# Shaping a minibinder for a Nitrospinota cytoplasmic protein

Our target was a cytoplasmic protein from a Nitrospinota bacterium: MSENATGSRPPYIPGTPEELDAVIAAPDNHEIVFENERVRVLRVTIQPGELEKEHTHKWESVFTIMSFPKLTYYNEKGEACAISEDRREGVPFWLGREGLHAVENHGDKPLEAIRVEIKD

Our starting point was a minibinder of 93 residues: PTEEQREALEEILELLKQAKETEDEDERDEIRDAIYDLRPYSEDDPALELAAILAIRPFRPAYRGRIDIYIEVAEAALSGDKTSAELLEIANQ

Here is the predicted structure of the unmutated complex.
């Protein structure tokens, strides 16, 4: 549980190099499964015990978690951030643009999610 | 402008070298915060900006002990010989 988390969610900073985009910086965790001129759809996977490489998400998204283990979200300073308690498997939620961050899976099952990025 | 990015990264590089010689966690956190505050957030030179952004990485638990890589990234960016993609390859060794 992230009850001791004190970090703030990282703002997306205009000018962030494209090399830090999720699919480039953390390719093991972000697979493009569909893309057109309006959306990019990612399959997000983090294995038990895995910490993803730092990356950004330049677009706002609809995020749906299908397999939801215990996670820690680290902001750009490496501080743990609170994860909203109302998130549930199978229930979509909105995510704003994200600055540099990394998620660690402390659970015994993979994180599996679909992230629909809205281009614009 | 690029001069602002270069000056910031030079100061960041010195802070990384200081952190390499610092064992106290509170002092390392202060250095991390100083680096964070120096980042120029400019599109003028992507390689300089990337090196400044990545300079926070060695303060993460998973990257403890890898500070020499990020010193190398900063030095390579300042030399002007590397693209953003090449710097990221160094950072991900």
């Amino acid at each position: 549980m992230s009850e001791n988390a004190t970090g703030s969610r990282p703002p997306y900073i205009p000018g962030t190099p494209e090399e830090l985009d999720a699919v480039i910086a953390a390719p093991d965790n972000h697979e493009i499964v569909f893309e057109n001129e309006r959306v990019r759809v990612l399959r997000v996977t983090i294995q038990p015990g895995e910490l993803e490489k730092e990356h950004t998400h330049k677009w706002e998204s609809v995020f749906t978690i299908m397999s939801f283990p215990k996670l820690t979200y680290y902001n750009e300073k490496g501080e743990a951030c609170a994860i909203s308690e109302d998130r549930r498997e199978g229930v979509p939620f909105w995510l704003g643009r994200e600055g540099l961050h990394a998620v660690e899976n402390h659970g015994d099952k993979p994180l599996e999610a679909i992230r629909v990025e809205i281009k614009d | 402008p690029t001069e602002e990015q270069r000056e910031a990264l030079e100061e960041i590089l010195e802070l990384l070298k200081q952190a390499k010689e610092t064992e106290d966690e509170d002092e390392r956190d202060e250095i991390r915060d100083a680096i964070y505050d120096l980042r120029p957030y400019s599109e003028d030179d992507p390689a300089l900006e990337l090196a400044a952004i990545l300079a926070i990485r060695p303060f993460r638990p998973a990257y403890r002990g890898r500070i020499d890589i990020y010193i190398e990234v900063a030095e390579a960016a300042l030399s002007g010989d590397k693209t953003s993609a090449e710097l990221l390859e160094i950072a991900n060794q």

Let's get to know the site on the target. A loop from Ile13 to Pro17 led into a helical stretch carrying Glu19, Leu20, Ile24 and Ala25. Leu100 added hydrophobic surface, while Glu54, Glu76, Lys77 and Glu79 supplied a charged region.

Every structure and binding outcome here came from a predictive model, and none was measured. In each round, a script made one substitution in the working design, meaning the best binder so far. A substitution was carried forward only if predicted affinity increased.

## 1. Asp33Tyr

We begin in the binder's second helix, where Asp33 became tyrosine. The starting design could not be placed reliably on the target, so the aspartate had no known partners.

Predicted affinity decreased. The variant's placement was uncertain too, leaving no contacts to explain the cost of trading a charge for an aromatic ring.

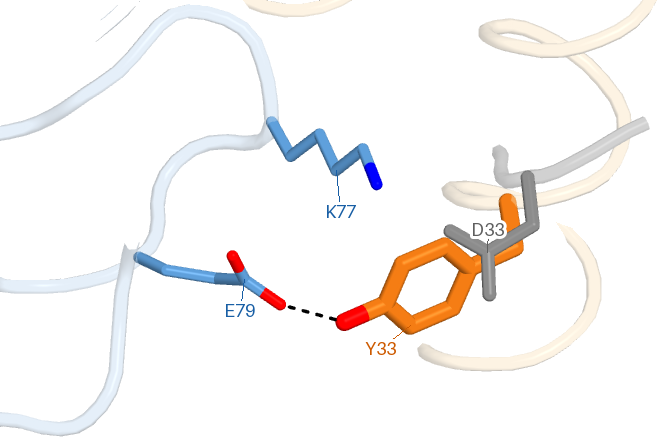
Asp33Tyr with target Lys77 and Glu79, showing the old side chain in gray, the new one in orange and target residues in blue. These views use one predicted model apiece and draw its polar contacts as dashes; the text goes by what most predictions agree on, which may be fewer bonds.

## 2. Glu43Lys

This substitution reversed the charge of Glu43, a binder loop residue with no established contacts.

Predicted affinity stayed about level, and the binder still lacked a dependable position. Nothing here distinguished the two charges, so glutamate remained.

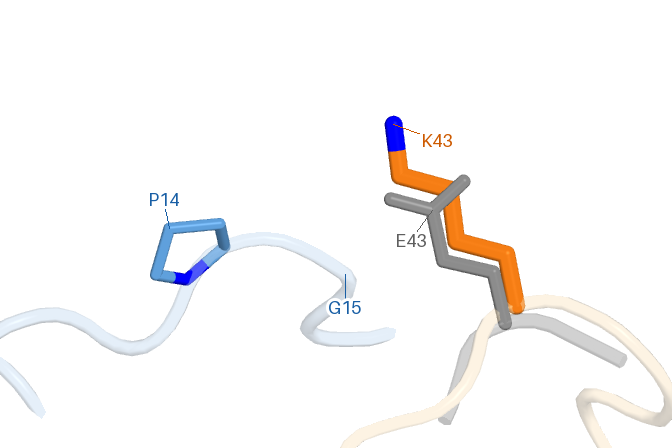
Glu43Lys, shown with target Pro14 and Gly15.

## 3. Leu88Ile

In the binder's fifth helix, Leu88, its partners unknown, became isoleucine. That moved the side chain's branch point closer to the backbone.

The result was a decrease in predicted affinity. Isoleucine generally suits helices less well than leucine, but without a credible complex that explanation was only a guess.

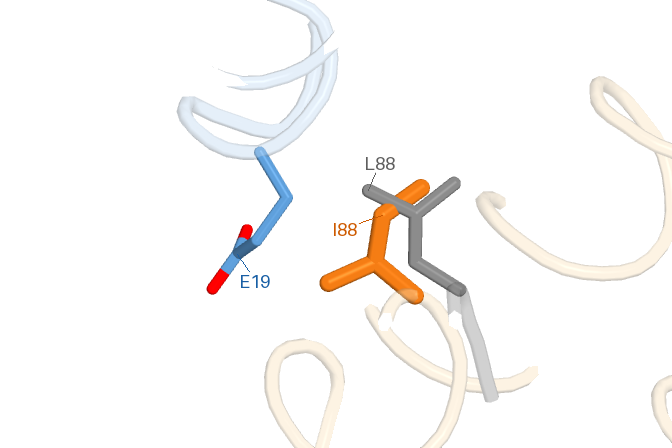
Leu88Ile, shown with target Glu19.

## 4. Arg57Asn

Arg57, in the binder's third helix, gave way to the shorter, neutral asparagine. We could not say what the arginine touched.

Predicted affinity went down. With the binding arrangement still unresolved, the loss could not be traced to any interaction.

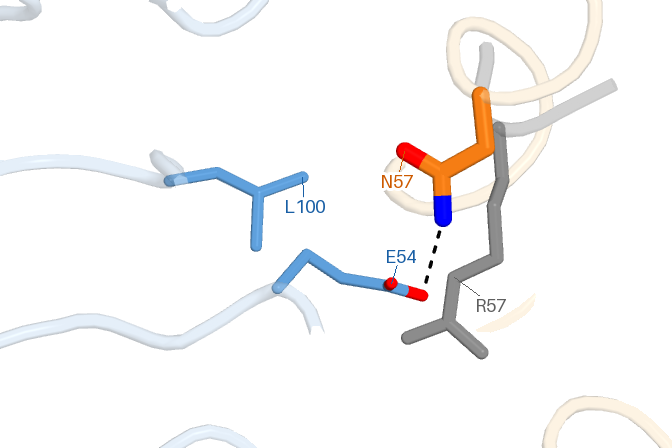
Arg57Asn, shown with target Glu54 and Leu100.

## 5. Glu49Arg

On the same helix, Glu49 had no assignable contacts either. Arginine replaced its negative charge with a positive one on a longer side chain.

This lowered predicted affinity. No trustworthy complex emerged, and the cause remained open.

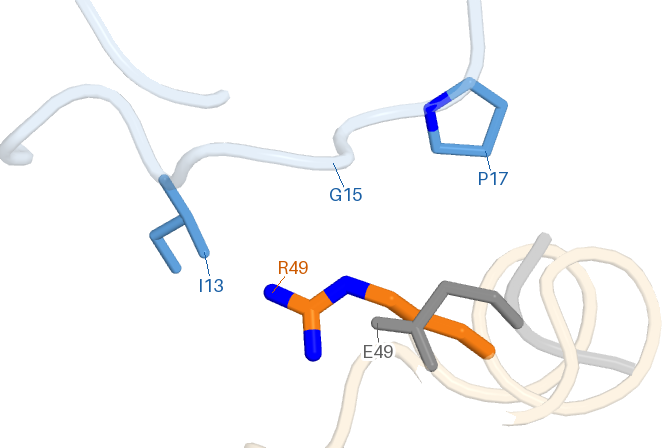
Glu49Arg, shown with target Ile13, Gly15 and Pro17.

## 6. Tyr41Phe

Changing Tyr41 to phenylalanine removed just a hydroxyl group from a binder loop whose contacts were undetermined.

Predicted affinity was essentially unchanged, and placement remained doubtful. The hydroxyl seemed to matter little in this background, and we stayed with the starting design.

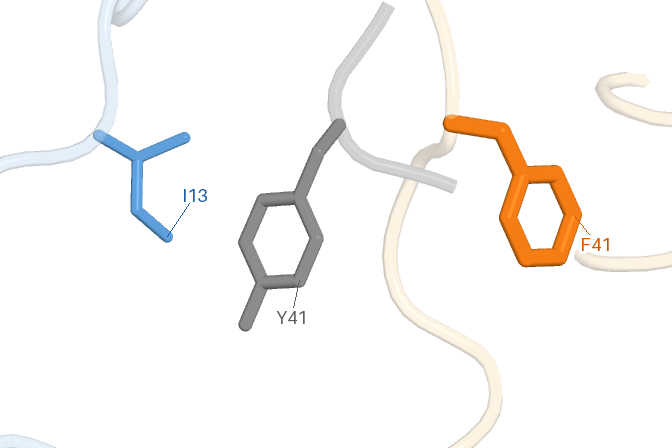
Tyr41Phe, shown with target Ile13.

## 7. Leu88Phe

Back in the fifth helix, binder Leu88, still without defined partners, became phenylalanine.

Predicted affinity increased, and the binder now took a credible position, with Phe88 resting against target Glu19 and Ala25. The broad ring plausibly covered this helical surface in a way that neither leucine nor isoleucine could. Leu88Phe entered the working design.

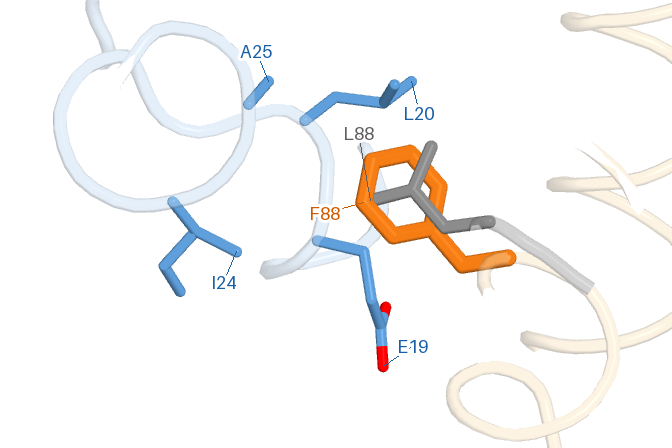
Leu88Phe, shown with target Glu19, Leu20, Ile24 and Ala25.

## 8. Glu49Gln

Binder Glu49 lay against target Pro17. Glutamine offered nearly the same shape without the charge.

Predicted affinity rose, and the substitution was kept. Gln49 still met Pro17. Elsewhere, binder Arg39 gained a salt bridge to target Glu76, and binder Ile53 reached target Thr16. Less favorably, binder Arg32 approached the like charge of target Lys77, and binder Arg60 lost its hydrogen bond to the backbone of target Asn75.

Remember that arginine had fared poorly here in the starting design. A neutral amide may have suited this uncharged target loop better than either charge.

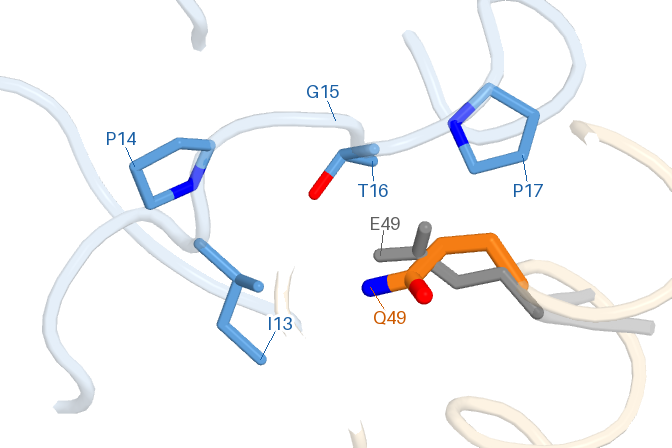
Glu49Gln, shown with the target loop from Ile13 to Pro17.

## 9. Glu43Ile

Binder Glu43, in its loop, touched target Gly15. It was exchanged for hydrophobic isoleucine.

Predicted affinity fell. Ile43 found no lasting partner, and although some contacts formed elsewhere, target Glu76 lost its hydrogen bond from binder Tyr36 and its salt bridge with binder Arg39. The loop change may have shifted the binder at the expense of those polar links.

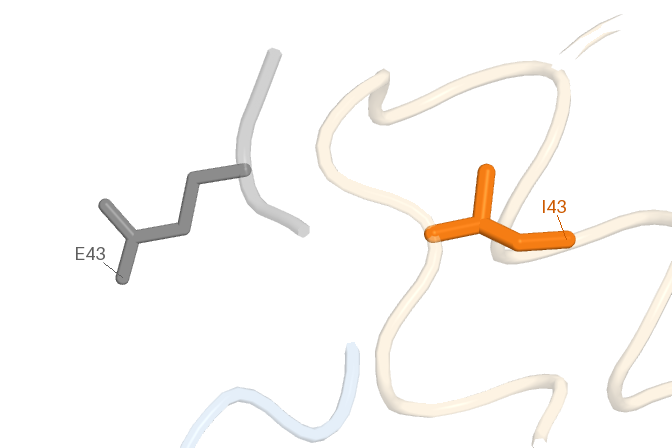
Glu43Ile, with the old binder laid onto the new pose and no target residue near enough to draw.

## 10. Ile56Phe

Ile56, on the binder's third helix, leaned on target Glu76. Phenylalanine put a larger, flat side chain there.

Predicted affinity decreased sharply. The ring touched both Glu76 and target Lys77, while binder Ala85 lost its packing with target Glu19. Perhaps the bulk disturbed how the binder sat. Notice that touching more of the target did not guarantee a better fit.

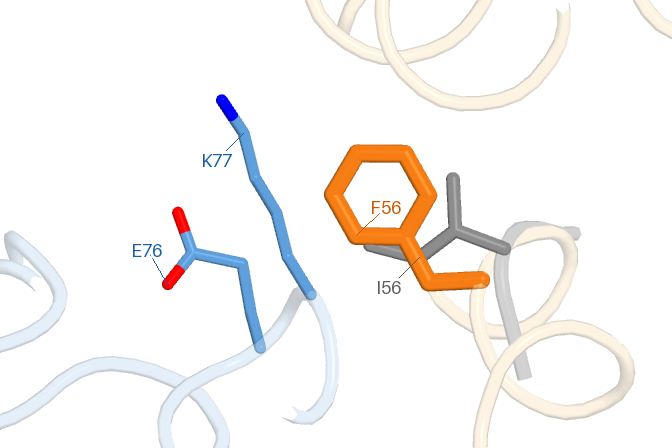
Ile56Phe, shown with target Glu76 and Lys77.

## 11. Ile53Gln

One helical turn away, binder Ile53 sat among target Ile13, Thr16, Leu20 and Leu100. Glutamine brought a polar tip into these largely hydrophobic surroundings.

There was a large increase in predicted affinity. Gln53 gave up Leu100 but kept the other contacts and added a hydrogen bond to Thr16. Binder Ile56 also reached target Lys77, and binder Arg60 regained the backbone of target Asn75.

The likely lesson was that glutamine's carbon stem could pack while its amide satisfied the threonine hydroxyl, which isoleucine could not do. Gln53 joined Phe88 and Gln49 in the working design.

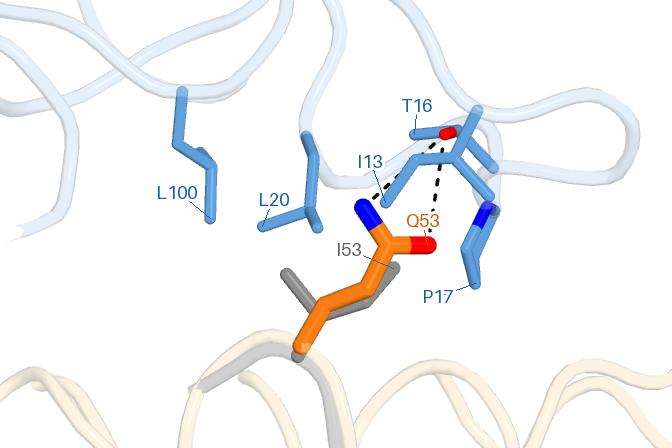
Ile53Gln, shown with target Ile13, Thr16, Pro17, Leu20 and Leu100.

## 12. Ile56Val

Binder Ile56, now touching target Glu76 and Lys77, was shortened by one carbon to valine.

Predicted affinity declined. Val56 reached only Glu76, and binder Gln49 lost both its contact with target Gly15 and a hydrogen bond to the backbone of target Pro14. Together with the phenylalanine result, this suggested that isoleucine was close to the preferred size.

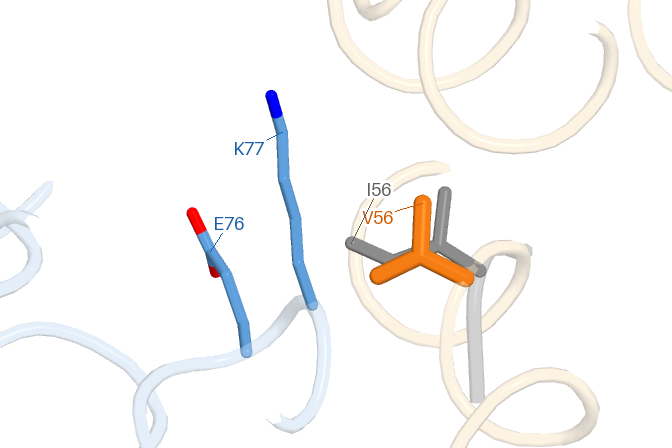
Ile56Val, shown with target Glu76 and Lys77.

## 13. Leu54Phe

Leu54, in the binder's third helix, only grazed target Leu20 and Leu100. It was enlarged to phenylalanine.

A steep decrease in predicted affinity followed. Phe54 made fuller contact with both leucines, but binder Leu50 lost its hold on target Leu20. The ring may have crowded out a more useful neighbor.

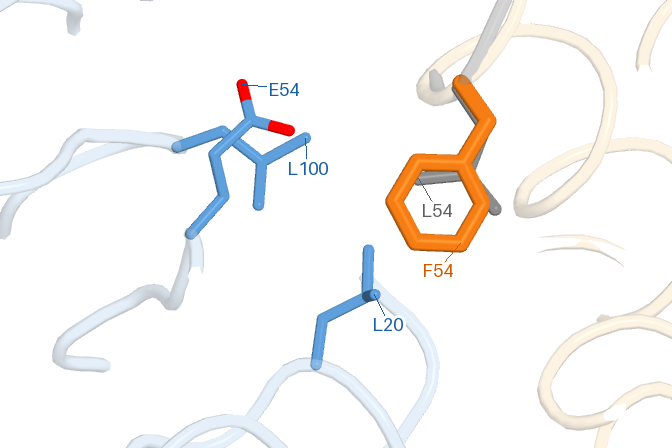
Leu54Phe, shown with target Leu20, Glu54 and Leu100.

## 14. Leu50Asp

Binder Leu50 itself nestled against target Pro17 and Leu20. This round made it a short, negatively charged aspartate.

Predicted affinity dropped greatly, and the binder could no longer be placed with confidence. Burying a carboxylate against nonpolar side chains would strip away its water without offering a partner, which probably explained the loss.

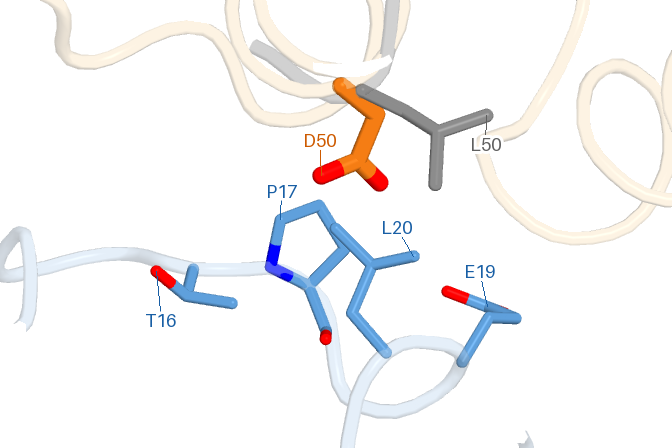
Leu50Asp, with the variant laid onto the earlier design's pose beside target Thr16, Pro17, Glu19 and Leu20.

## 15. Gln49Leu

Binder Gln49 hydrogen-bonded to the target backbone at Pro14 and lay along Gly15 and Pro17. Leucine offered similar bulk with no polar group.

The substitution cut predicted affinity severely. Leu49 touched target Ile13, Gly15 and Pro17, but the hydrogen bond was gone, as was binder Gln53's packing against target Thr16. Across glutamate, arginine, glutamine and leucine, this position appeared to prefer a side chain both neutral and able to donate a hydrogen bond.

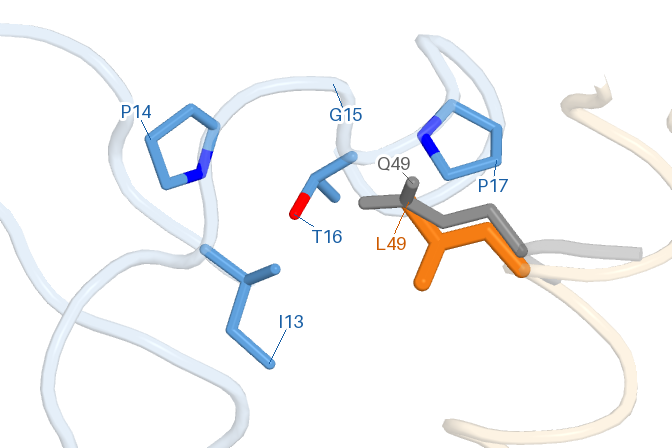
Gln49Leu, shown with the target loop from Ile13 to Pro17.

## 16. Arg57Glu

Binder Arg57 lay against target Glu54 and formed a salt bridge with it. Glutamate reversed the binder's half of that charge pair.

Predicted affinity hardly moved, even though Glu57 sat close to a like charge. Binder Tyr63 gained packing and a hydrogen bond with target Glu54, and binder Arg60 met target Glu76, possibly compensating for the lost bridge. The working design retained arginine.

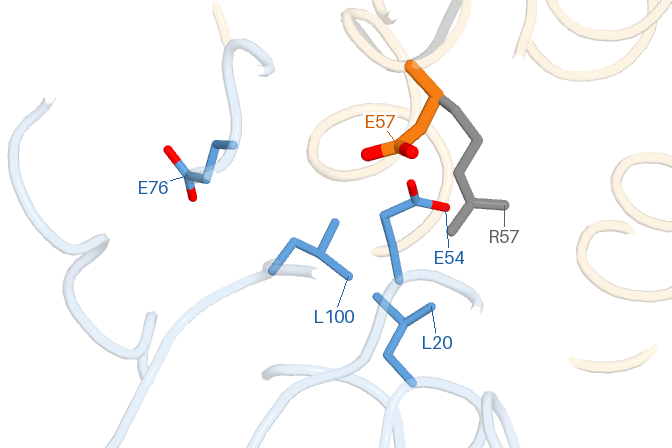
Arg57Glu, shown with target Leu20, Glu54, Glu76 and Leu100.

## 17. Ser84Lys

Ser84, in the binder's fifth helix, hydrogen-bonded to target Glu19. It became a long, positively charged lysine.

Predicted affinity decreased by a wide margin. Lys84 formed a salt bridge with Glu19 and touched target Pro17. However, the backbone of binder Ala85 lost its hydrogen bond to Glu19, and binder Gln49 came away from Pro17. Serine's small size probably allowed a close approach worth more than the new charge pair.

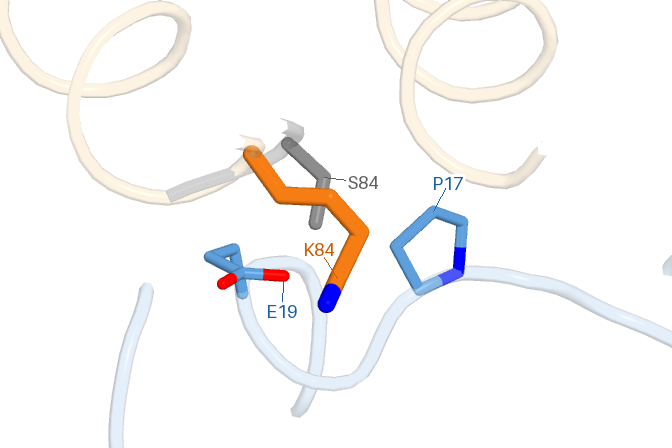
Ser84Lys, shown with target Pro17 and Glu19.

## 18. Leu50Trp

Binder Leu50, against target Pro17 and Leu20, was replaced by tryptophan, also hydrophobic but much larger.

The decrease in predicted affinity was large. Trp50 kept both partners, yet binder Phe88 lost target Leu20, and binder Ala85 lost its backbone hydrogen bond to target Glu19. The indole may have pushed the fifth helix aside. Recalling aspartate, we could infer that this position needed both nonpolar character and moderate size.

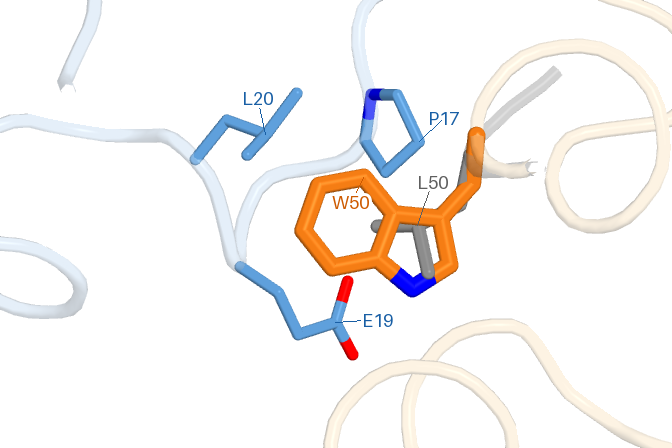
Leu50Trp, shown with target Pro17, Glu19 and Leu20.

## What the predictions favored

The best design carried Leu88Phe, Glu49Gln and Ile53Gln, with a confidently modelled interface and far higher predicted affinity than the start.

Its sequence was: PTEEQREALEEILELLKQAKETEDEDERDEIRDAIYDLRPYSEDDPALQLAAQLAIRPFRPAYRGRIDIYIEVAEAALSGDKTSAELFEIANQ

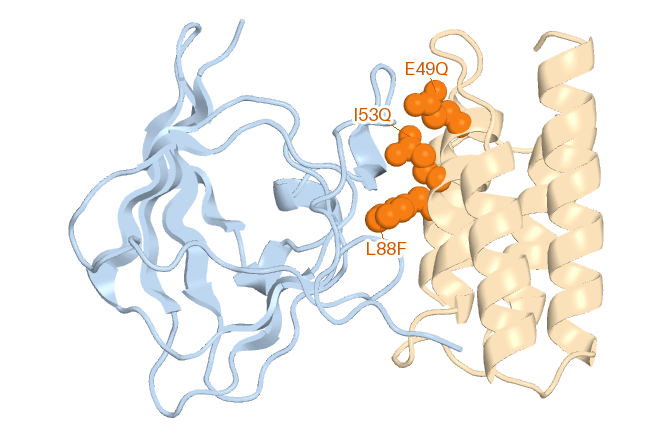
The whole final complex, with the target in pale blue, the binder in pale orange and side chains differing from the start as orange spheres.

So what did this target want? On the binder's third helix, the predictions favored neutral amides at positions 49 and 53, hydrogen-bonding to the target's Pro14 backbone and Thr16, respectively. Beside them they favored medium-sized hydrophobic residues: Leu50 against target Pro17 and Leu20, Ile56 against target Glu76 and Lys77, and leucine over phenylalanine at 54.

On the fifth helix, they favored an aromatic ring at 88, covering target Glu19, Leu20, Ile24 and Ala25. A small serine at 84 shared target Glu19 with the backbone of binder Ala85.

Salt bridges completed the modelled interface, from binder Asp33 to target Lys77, binder Arg39 to target Glu76, and binder Arg57 and Arg60 to target Glu54. Their individual worth was less certain, since position 57 tolerated charge reversal.

The predictions argued against extra bulk at binder positions 50, 54, 56 and 84, against trimming 56, against charge at 49 or an acid at 50, and against purely hydrophobic replacements at 43 and 49. Above all, they favored side chains that fitted their own patch of the target while leaving the key packing and hydrogen bonds around them intact.